Q: The target is the ribosomal silencing factor RsfS: MHIDALKTLVLDALEELKARDIAVLDVSRLTSVTDLMVVASGTSNRHLAALSDKVIQAAKEQGVPPLGVEGEAGADWVLVDLGDLVVHIMLPETRELYDLERLWADLPTDGVALEEEAHGAS

The starting nanobody, numbered sequentially like the target, is: QVQLVESGGGLVQPGRSLRLSCAASGYSFRFLALAWYRQAPGKQRELVASIGFNGSTNYADSVKGRFTISRDNGKNTVYLQMNSLKPEDTAVYYCNVPGMGYWGQGTQVTVSS

The predicted pose of the binder on its target:
Amino acid sequence: MHIDALKTLVLDALEELKARDIAVLDVSRLTSVTDLMVVASGTSNRHLAALSDKVIQAAKEQGVPPLGVEGEAGADWVLVDLGDLVVHIMLPETRELYDLERLWADLPTDGVALEEEAHGAS
Amino acid sequence: QVQLVESGGGLVQPGRSLRLSCAASGYSFRFLALAWYRQAPGKQRELVASIGFNGSTNYADSVKGRFTISRDNGKNTVYLQMNSLKPEDTAVYYCNVPGMGYWGQGTQVTVSS
């Protein structure tokens, strides 16, 4: 599946279940093992599980089974690895603590500017 | 799912060093933050050190300057180098993936004369 189609698939799944503060980061210049990182917030542990399940099922229906899904039941941070795209779904407090967007900006790279797409939670 | 296995614990004299290892299974190690916690008898589990997937680190005040956390993404492994060990460092040390609920089984470190 083309990366743009995979991105749309993931964003649509997250927006359907009302994920908050969706950001899309282009990390293709920071690592060779993935191209995009999507970060989103949920409002509760149960909401994180629902969001991750929606992403997983949408990806499977399009022939892109996840390479890995991390985060036990009740987790504050769930990761869905789709290969060329990785999804982080987090409670807001956990997201602030680990601040994935800022950590990437601090990496010693050849001046890669991170691309952010703010999809407002509705 | 990630599985975590700690190793490298043992009995050492004060002032000596140990290096703990945490081997992680799974494809997604490169995207995980990792942490070391410890729990002494009769005490609550406490954070010792953490490392982000980009290599950024944090340390508890009680271990700053003595302990170093590091990671090797090629080996799916996180390390804790523990120098100048004190009897107060005696505990079971656990590897953890913060926020995701994954814990290793622990490795015992005993510092006594």

All structures and affinity changes here are computed predictions, not measurements.

What comes of S28L + M100I? The binder's S28, in CDR1, hydrogen-bonds to target D81. Its M100, in CDR3, lies against target E70, G71 and W77 and shares a backbone hydrogen bond with E72.

A: Predicted affinity is far lower, and the model cannot place the variant reliably. Leucine cannot hydrogen-bond to D81 through its side chain, and branched isoleucine may fit poorly where flexible methionine lies. The starting design remains the incumbent.

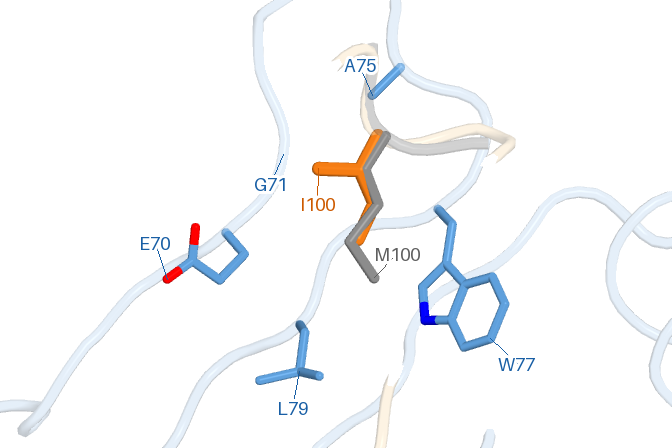
M100I near target E70, G71 and W77, with the old side chain gray, the new one orange and target residues blue. Throughout, dashed lines are the polar contacts of just the one model drawn; only those that persist from model to model count as bonds in the text.

Q: And S28K + A33Y? Besides serine's bond to D81, this affects CDR1's A33, which rests on target W77.

A: This variant has lower predicted affinity and an uncertain pose. Lysine might seem suited to an aspartate, but tyrosine may be too large for alanine's space. Their effects cannot be separated.

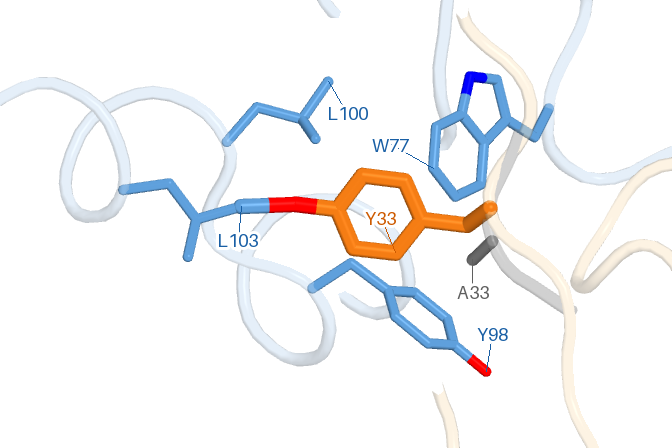
A33Y beside target W77, Y98, L100 and L103.

Q: What about Y27E + F53L + G101I? Y27 in CDR1 touches target L67, F53 in CDR2 sits against target M37, L100 and W104, and G101 in CDR3 grazes target E72.

A: The prediction is for much lower affinity, with no dependable pose. Leucine may fill the hydrophobic patch less well than phenylalanine, and CDR3 may need glycine's flexibility.

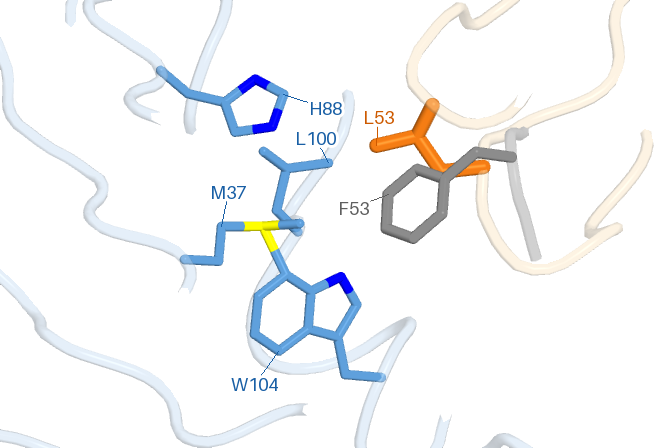
F53L near target M37, L100 and W104, with the variant superimposed on the earlier design's pose.

Q: How does F31W + G52S + G99H fare? CDR1's F31 contacts target T34, L79 and V86. CDR2's G52 has no consistent partner, and CDR3's G99 forms backbone hydrogen bonds with target D76 and W77.

A: Predicted affinity is higher, making this the incumbent. W31 keeps phenylalanine's partners and adds target T31 and W104. H99 retains the backbone bonds, adds a hydrogen bond to D76, and nestles against D76, W77, T94 and Y98. S52 only brushes target L103. Fuller packing at 31 and 99 plausibly outweighs the loss of binder R30's salt bridge to D81 and binder P98's contact with Y98.

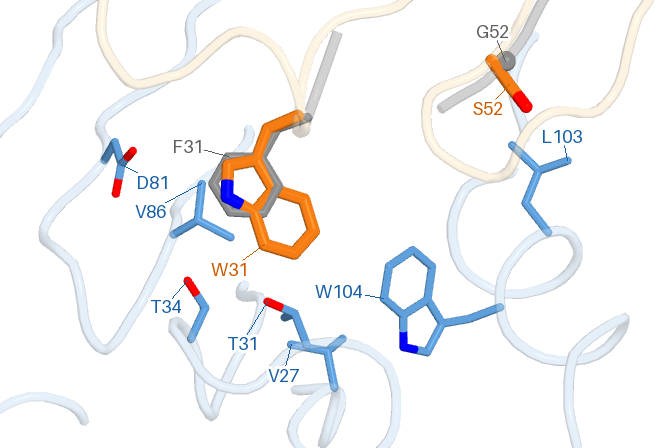
F31W + G52S with target T31, T34, V86, L103 and W104.

Q: What does S28R + R30H do to that incumbent? S28 touches and hydrogen-bonds to D81, while CDR1's R30 hydrogen-bonds to target T31 and leans on V33.

A: It leaves predicted affinity far lower. R28 forms a salt bridge with D81, touches V33, and hydrogen-bonds to target T34 and the G83 backbone. H30 keeps only V33. Binder Y27 gains contacts, but W31 loses target L79 and binder V2 loses target E70. The loop may be shifting unfavorably; a new salt bridge does not guarantee a gain.

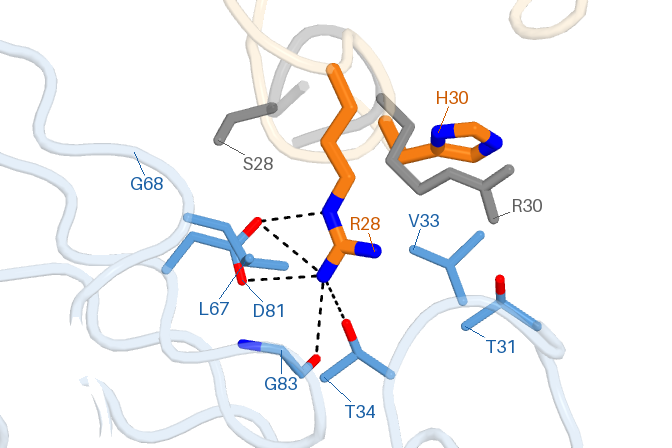
S28R + R30H among target T31, V33, T34, D81 and G83.

Q: Take R30L + S52W + Y102G. R30 contacts target T31 and V33, and S52 skims L103. CDR3's Y102 lies against and hydrogen-bonds to target E70 and G71.

A: Modelled affinity is much lower, and the pose is unresolved. Glycine removes both the ring and the hydroxyl at 102, while tryptophan may crowd position 52. Either could contribute.

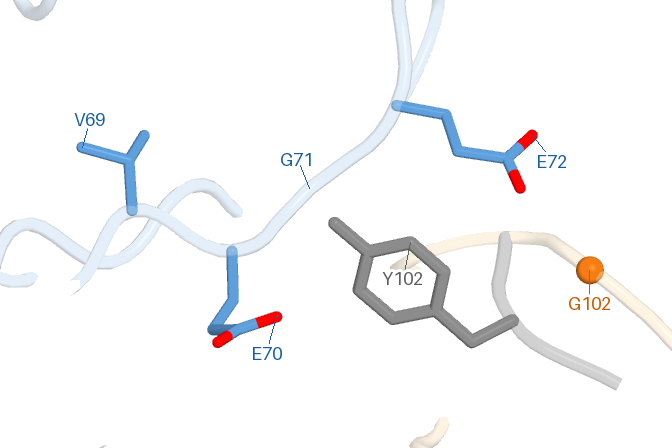
Y102G beside target E70, G71 and E72.

Q: And H99W + Y102T? H99 sits among target D76, W77, T94 and Y98, bonding to the first two, and Y102 engages E70 and G71.

A: No trustworthy pose emerges, and predicted affinity is far lower. Tryptophan may overfill a site that accommodates histidine, and threonine is probably too short to reproduce tyrosine's contacts.

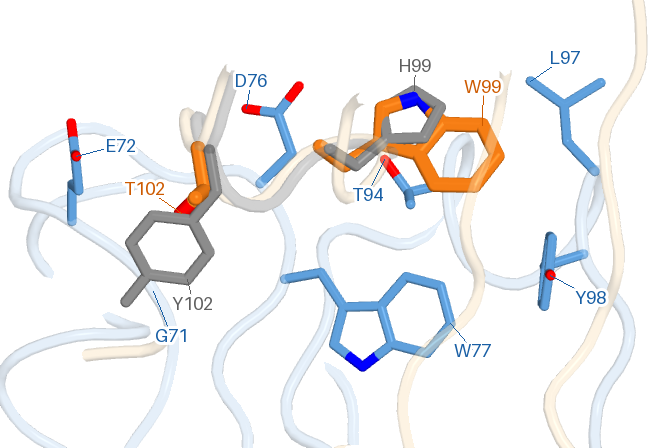
H99W + Y102T with target G71, E72, D76, W77, T94 and Y98.

Q: What happens with F53W + S56Y, both in CDR2? F53 rests on target M37, L100 and W104, and S56 scarcely reaches L103.

A: With higher predicted affinity, this becomes the incumbent. W53 stays against M37 and W104 and hydrogen-bonds to the backbone of L100. Y56 meets target R102, and the binder's Q1 gains a hydrogen bond to E72. Tryptophan offers a hydrogen-bond donor along with hydrophobic surface, which may suit this patch, though neither replacement is assessed alone.

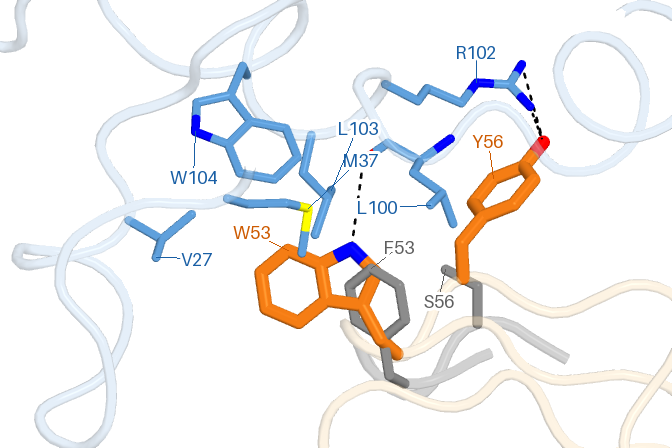
F53W + S56Y near target M37, L100, R102, L103 and W104.

Q: How about R30K + Y56R + M100I? R30 now makes only glancing contact with target L30, T31 and V33. Y56 lies on R102, and M100 on E70, G71 and W77.

A: Affinity is predicted to be far lower, without a reliable pose. Arginine at 56 could repel target R102. Isoleucine at 100 also recurs in a losing variant, which casts suspicion on it.

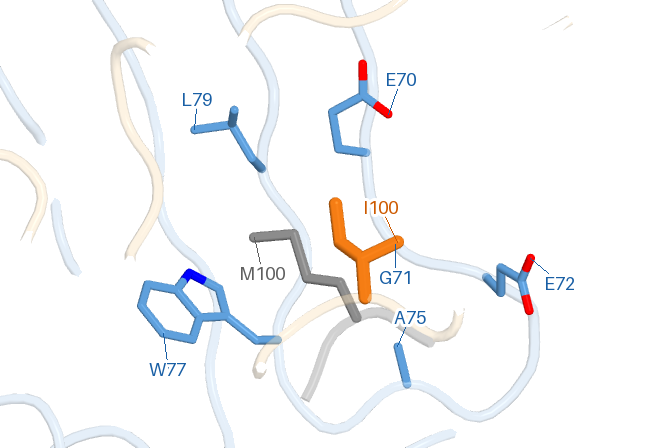
M100I near target E70, G71, E72 and W77, with the variant overlaid on the earlier design's pose.

Q: What of S28I + A33D + P98A? S28 bonds to D81, A33 touches target W77 and Y98, and CDR3's P98 also touches Y98 in this incumbent.

A: Expected affinity is much lower, and the placement is doubtful. Isoleucine gives up a polar group beside D81, aspartate puts a charge against aromatic rings, and losing proline may loosen CDR3.

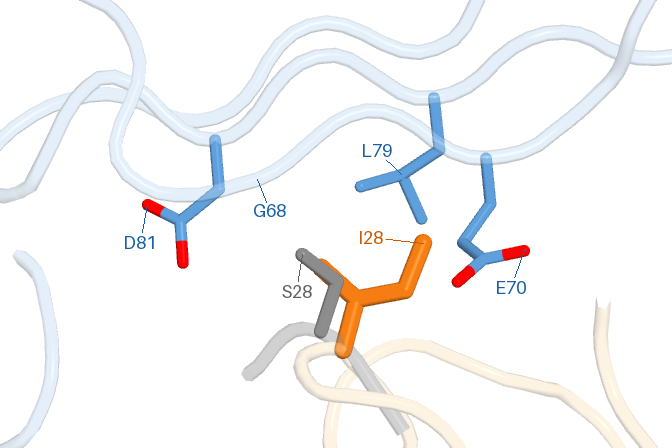
S28I near target E70, L79 and D81.

Q: W31F + W53F + H99G restores the starting residues there. W31 contacts target T31, T34, M37, L79 and V86; W53 contacts M37, W104 and the L100 backbone; H99 contacts D76, W77, T94 and Y98. What follows?

A: Far lower predicted affinity. F31 trades T31 and M37 for V33 and D81, F53 loses the hydrogen bond to L100, and G99 keeps only its backbone bonds. Binder R30's salt bridge returns without compensating. Since S52 and Y56 remain, the larger rings evidently matter as a group, though their individual shares are unknown.

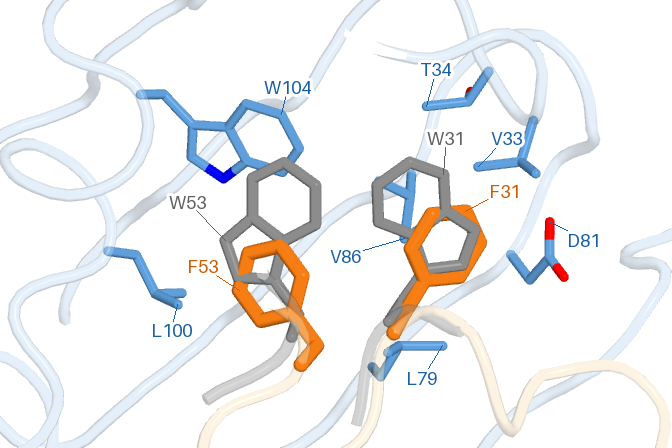
W31F + W53F with target T34, L79, V86, L100 and W104.

Q: And W31T + M100L? W31 spans the target surface from T31 and M37 to L79 and V86, while M100 covers E70, G71 and W77.

A: The model finds no convincing pose and gives much lower affinity. Threonine probably leaves most of tryptophan's space empty, and leucine, though hydrophobic, lacks methionine's slender reach.

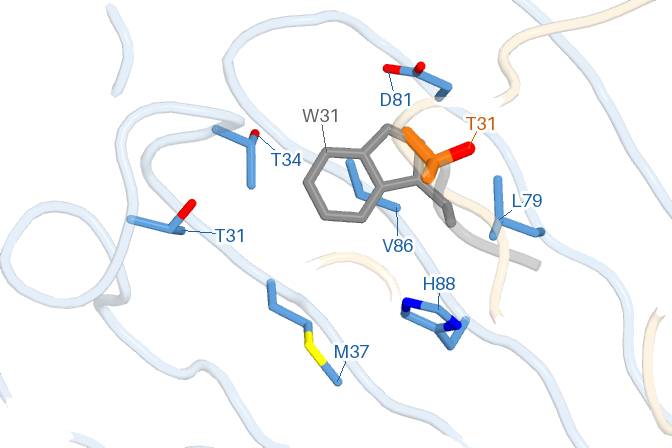
W31T among target T31, T34, M37, L79 and V86.

Q: What does P98I + M100N give? P98 rests on target Y98, and M100 on E70, G71 and W77.

A: Computed affinity is far lower, with the pose again uncertain. Asparagine is shorter and more polar than methionine, likely a poor partner for W77. Replacing proline could also disturb the neighboring backbone bonds.

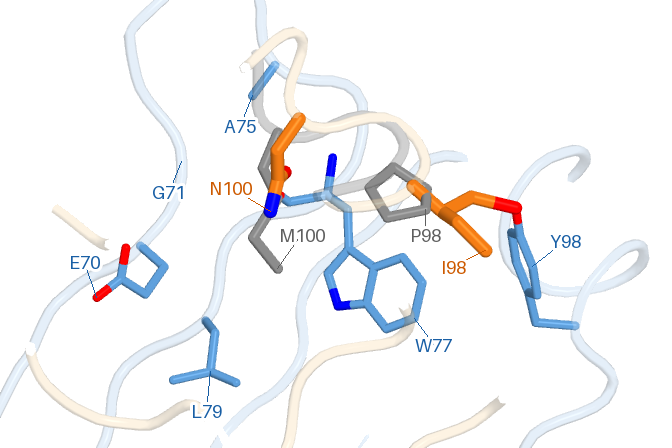
P98I + M100N near target E70, G71, W77 and Y98.

Q: How does Y56S + M100S compare? Y56 touches target R102, and M100 has the same partners as before.

A: Its predicted affinity is much lower, and it cannot be positioned with confidence. Serine at 56 is compatible with a bound pose in earlier designs, so losing methionine's packing is the likelier cause.

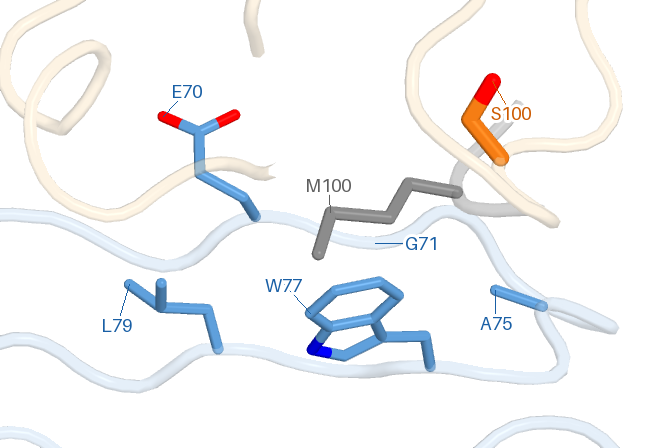
M100S beside target E70, G71, W77 and L79.

Q: What about Y27W + R30G? Y27 lies against target L67, and R30 lightly touches L30, T31 and V33.

A: Here predicted affinity is far lower. W27 still meets L67, while G30 has no lasting contact. Binder Q1 loses its bond to E72, and S28 its packing on D81. These modest changes hardly explain so large a drop; glycine may make CDR1 too flexible.

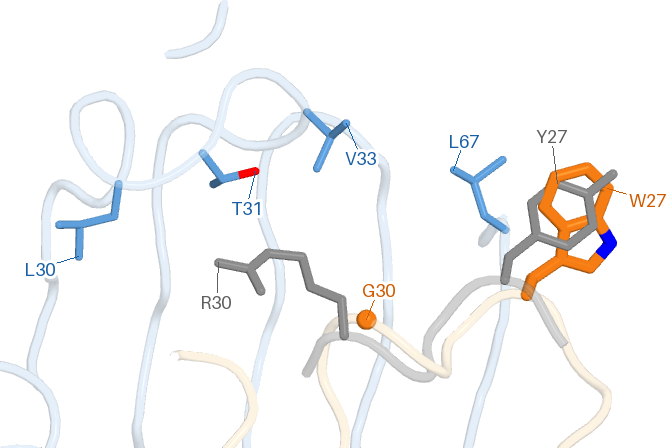
Y27W + R30G with target L30, T31, V33 and L67.

Q: And Y27V + A33M + G101L? Y27 touches target L67, A33 sits against W77 and Y98, and G101 just reaches E72.

A: Much lower affinity is predicted, with no settled pose. Every enlargement of A33 or G101 accompanies a loss, suggesting little room at these positions, although other replacements are always present.

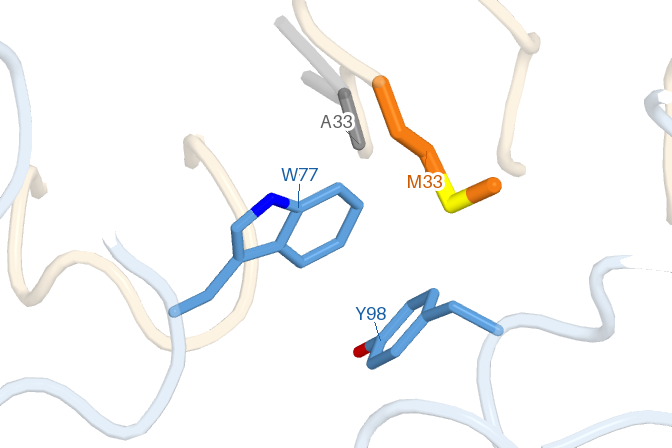
A33M against target W77 and Y98.

Q: What comes of Y27K + S28Q? Y27 contacts target L67, and S28 touches and hydrogen-bonds to D81.

A: Predicted affinity is higher, and this variant takes over as incumbent. K27 has no persistent contact, so touching L67 appears dispensable. Q28 keeps the hydrogen bond and packing with D81 and also reaches target L79. Binder W53 gains target V27, and Q1 leaves E72 to take over V2's backbone bond to E70. Glutamine's longer, neutral, polar side chain may help, as might lysine's charge near an acidic surface.

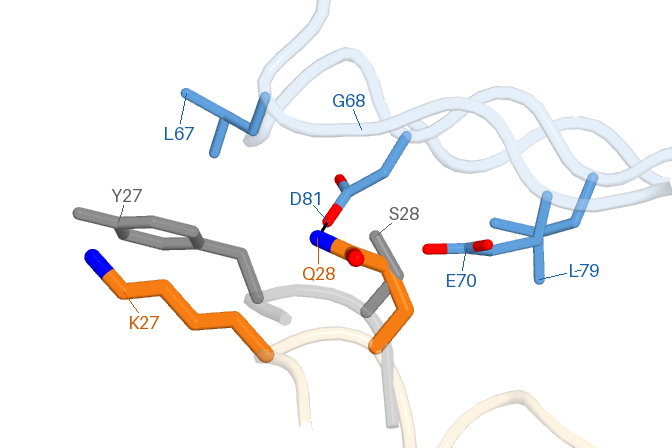
Y27K + S28Q near target L67, E70, L79 and D81.

Q: Which design is best overall?

A: That incumbent, with a confidently modelled interface and far higher predicted affinity than the start. It carries Y27K + S28Q + F31W + G52S + F53W + S56Y + G99H: QVQLVESGGGLVQPGRSLRLSCAASGKQFRWLALAWYRQAPGKQRELVASISWNGYTNYADSVKGRFTISRDNGKNTVYLQMNSLKPEDTAVYYCNVPHMGYWGQGTQVTVSS

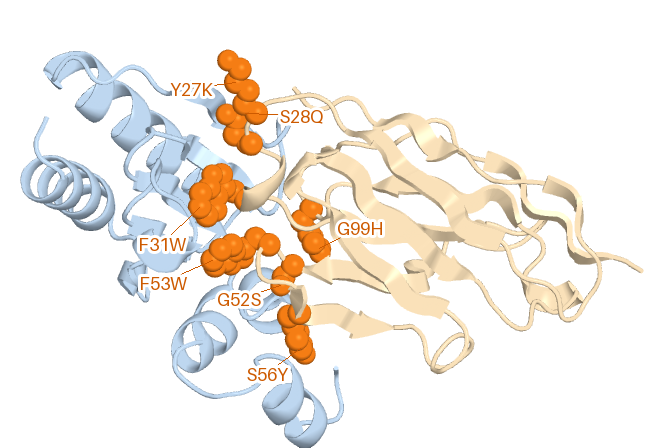
The final complex, with the target pale blue, the binder pale orange and side chains that differ from the start as orange spheres.

Q: What does this target want from a binder?

A: The predictions favor large aromatics on its hydrophobic surface: tryptophan at binder position 31 against target T34, M37, L79 and V86, and another at 53 against M37, L100 and W104. In CDR3, they favor histidine at 99 beside target D76, W77 and Y98, flexible methionine at 100 over G71 and W77, and tyrosine at 102 bonding to E70 and G71. Backbone bonds from 99 and 100 appear to anchor that loop. At 28, a neutral hydrogen-bonding side chain, serine or glutamine, suits target D81.

They disfavor hydrophobic or positive residues at 28, enlarging binder A33 or G101, shrinking W31 or Y102, and replacing R30, P98 or M100. Because every variant combines replacements, these preferences are inferred from patterns rather than established one position at a time.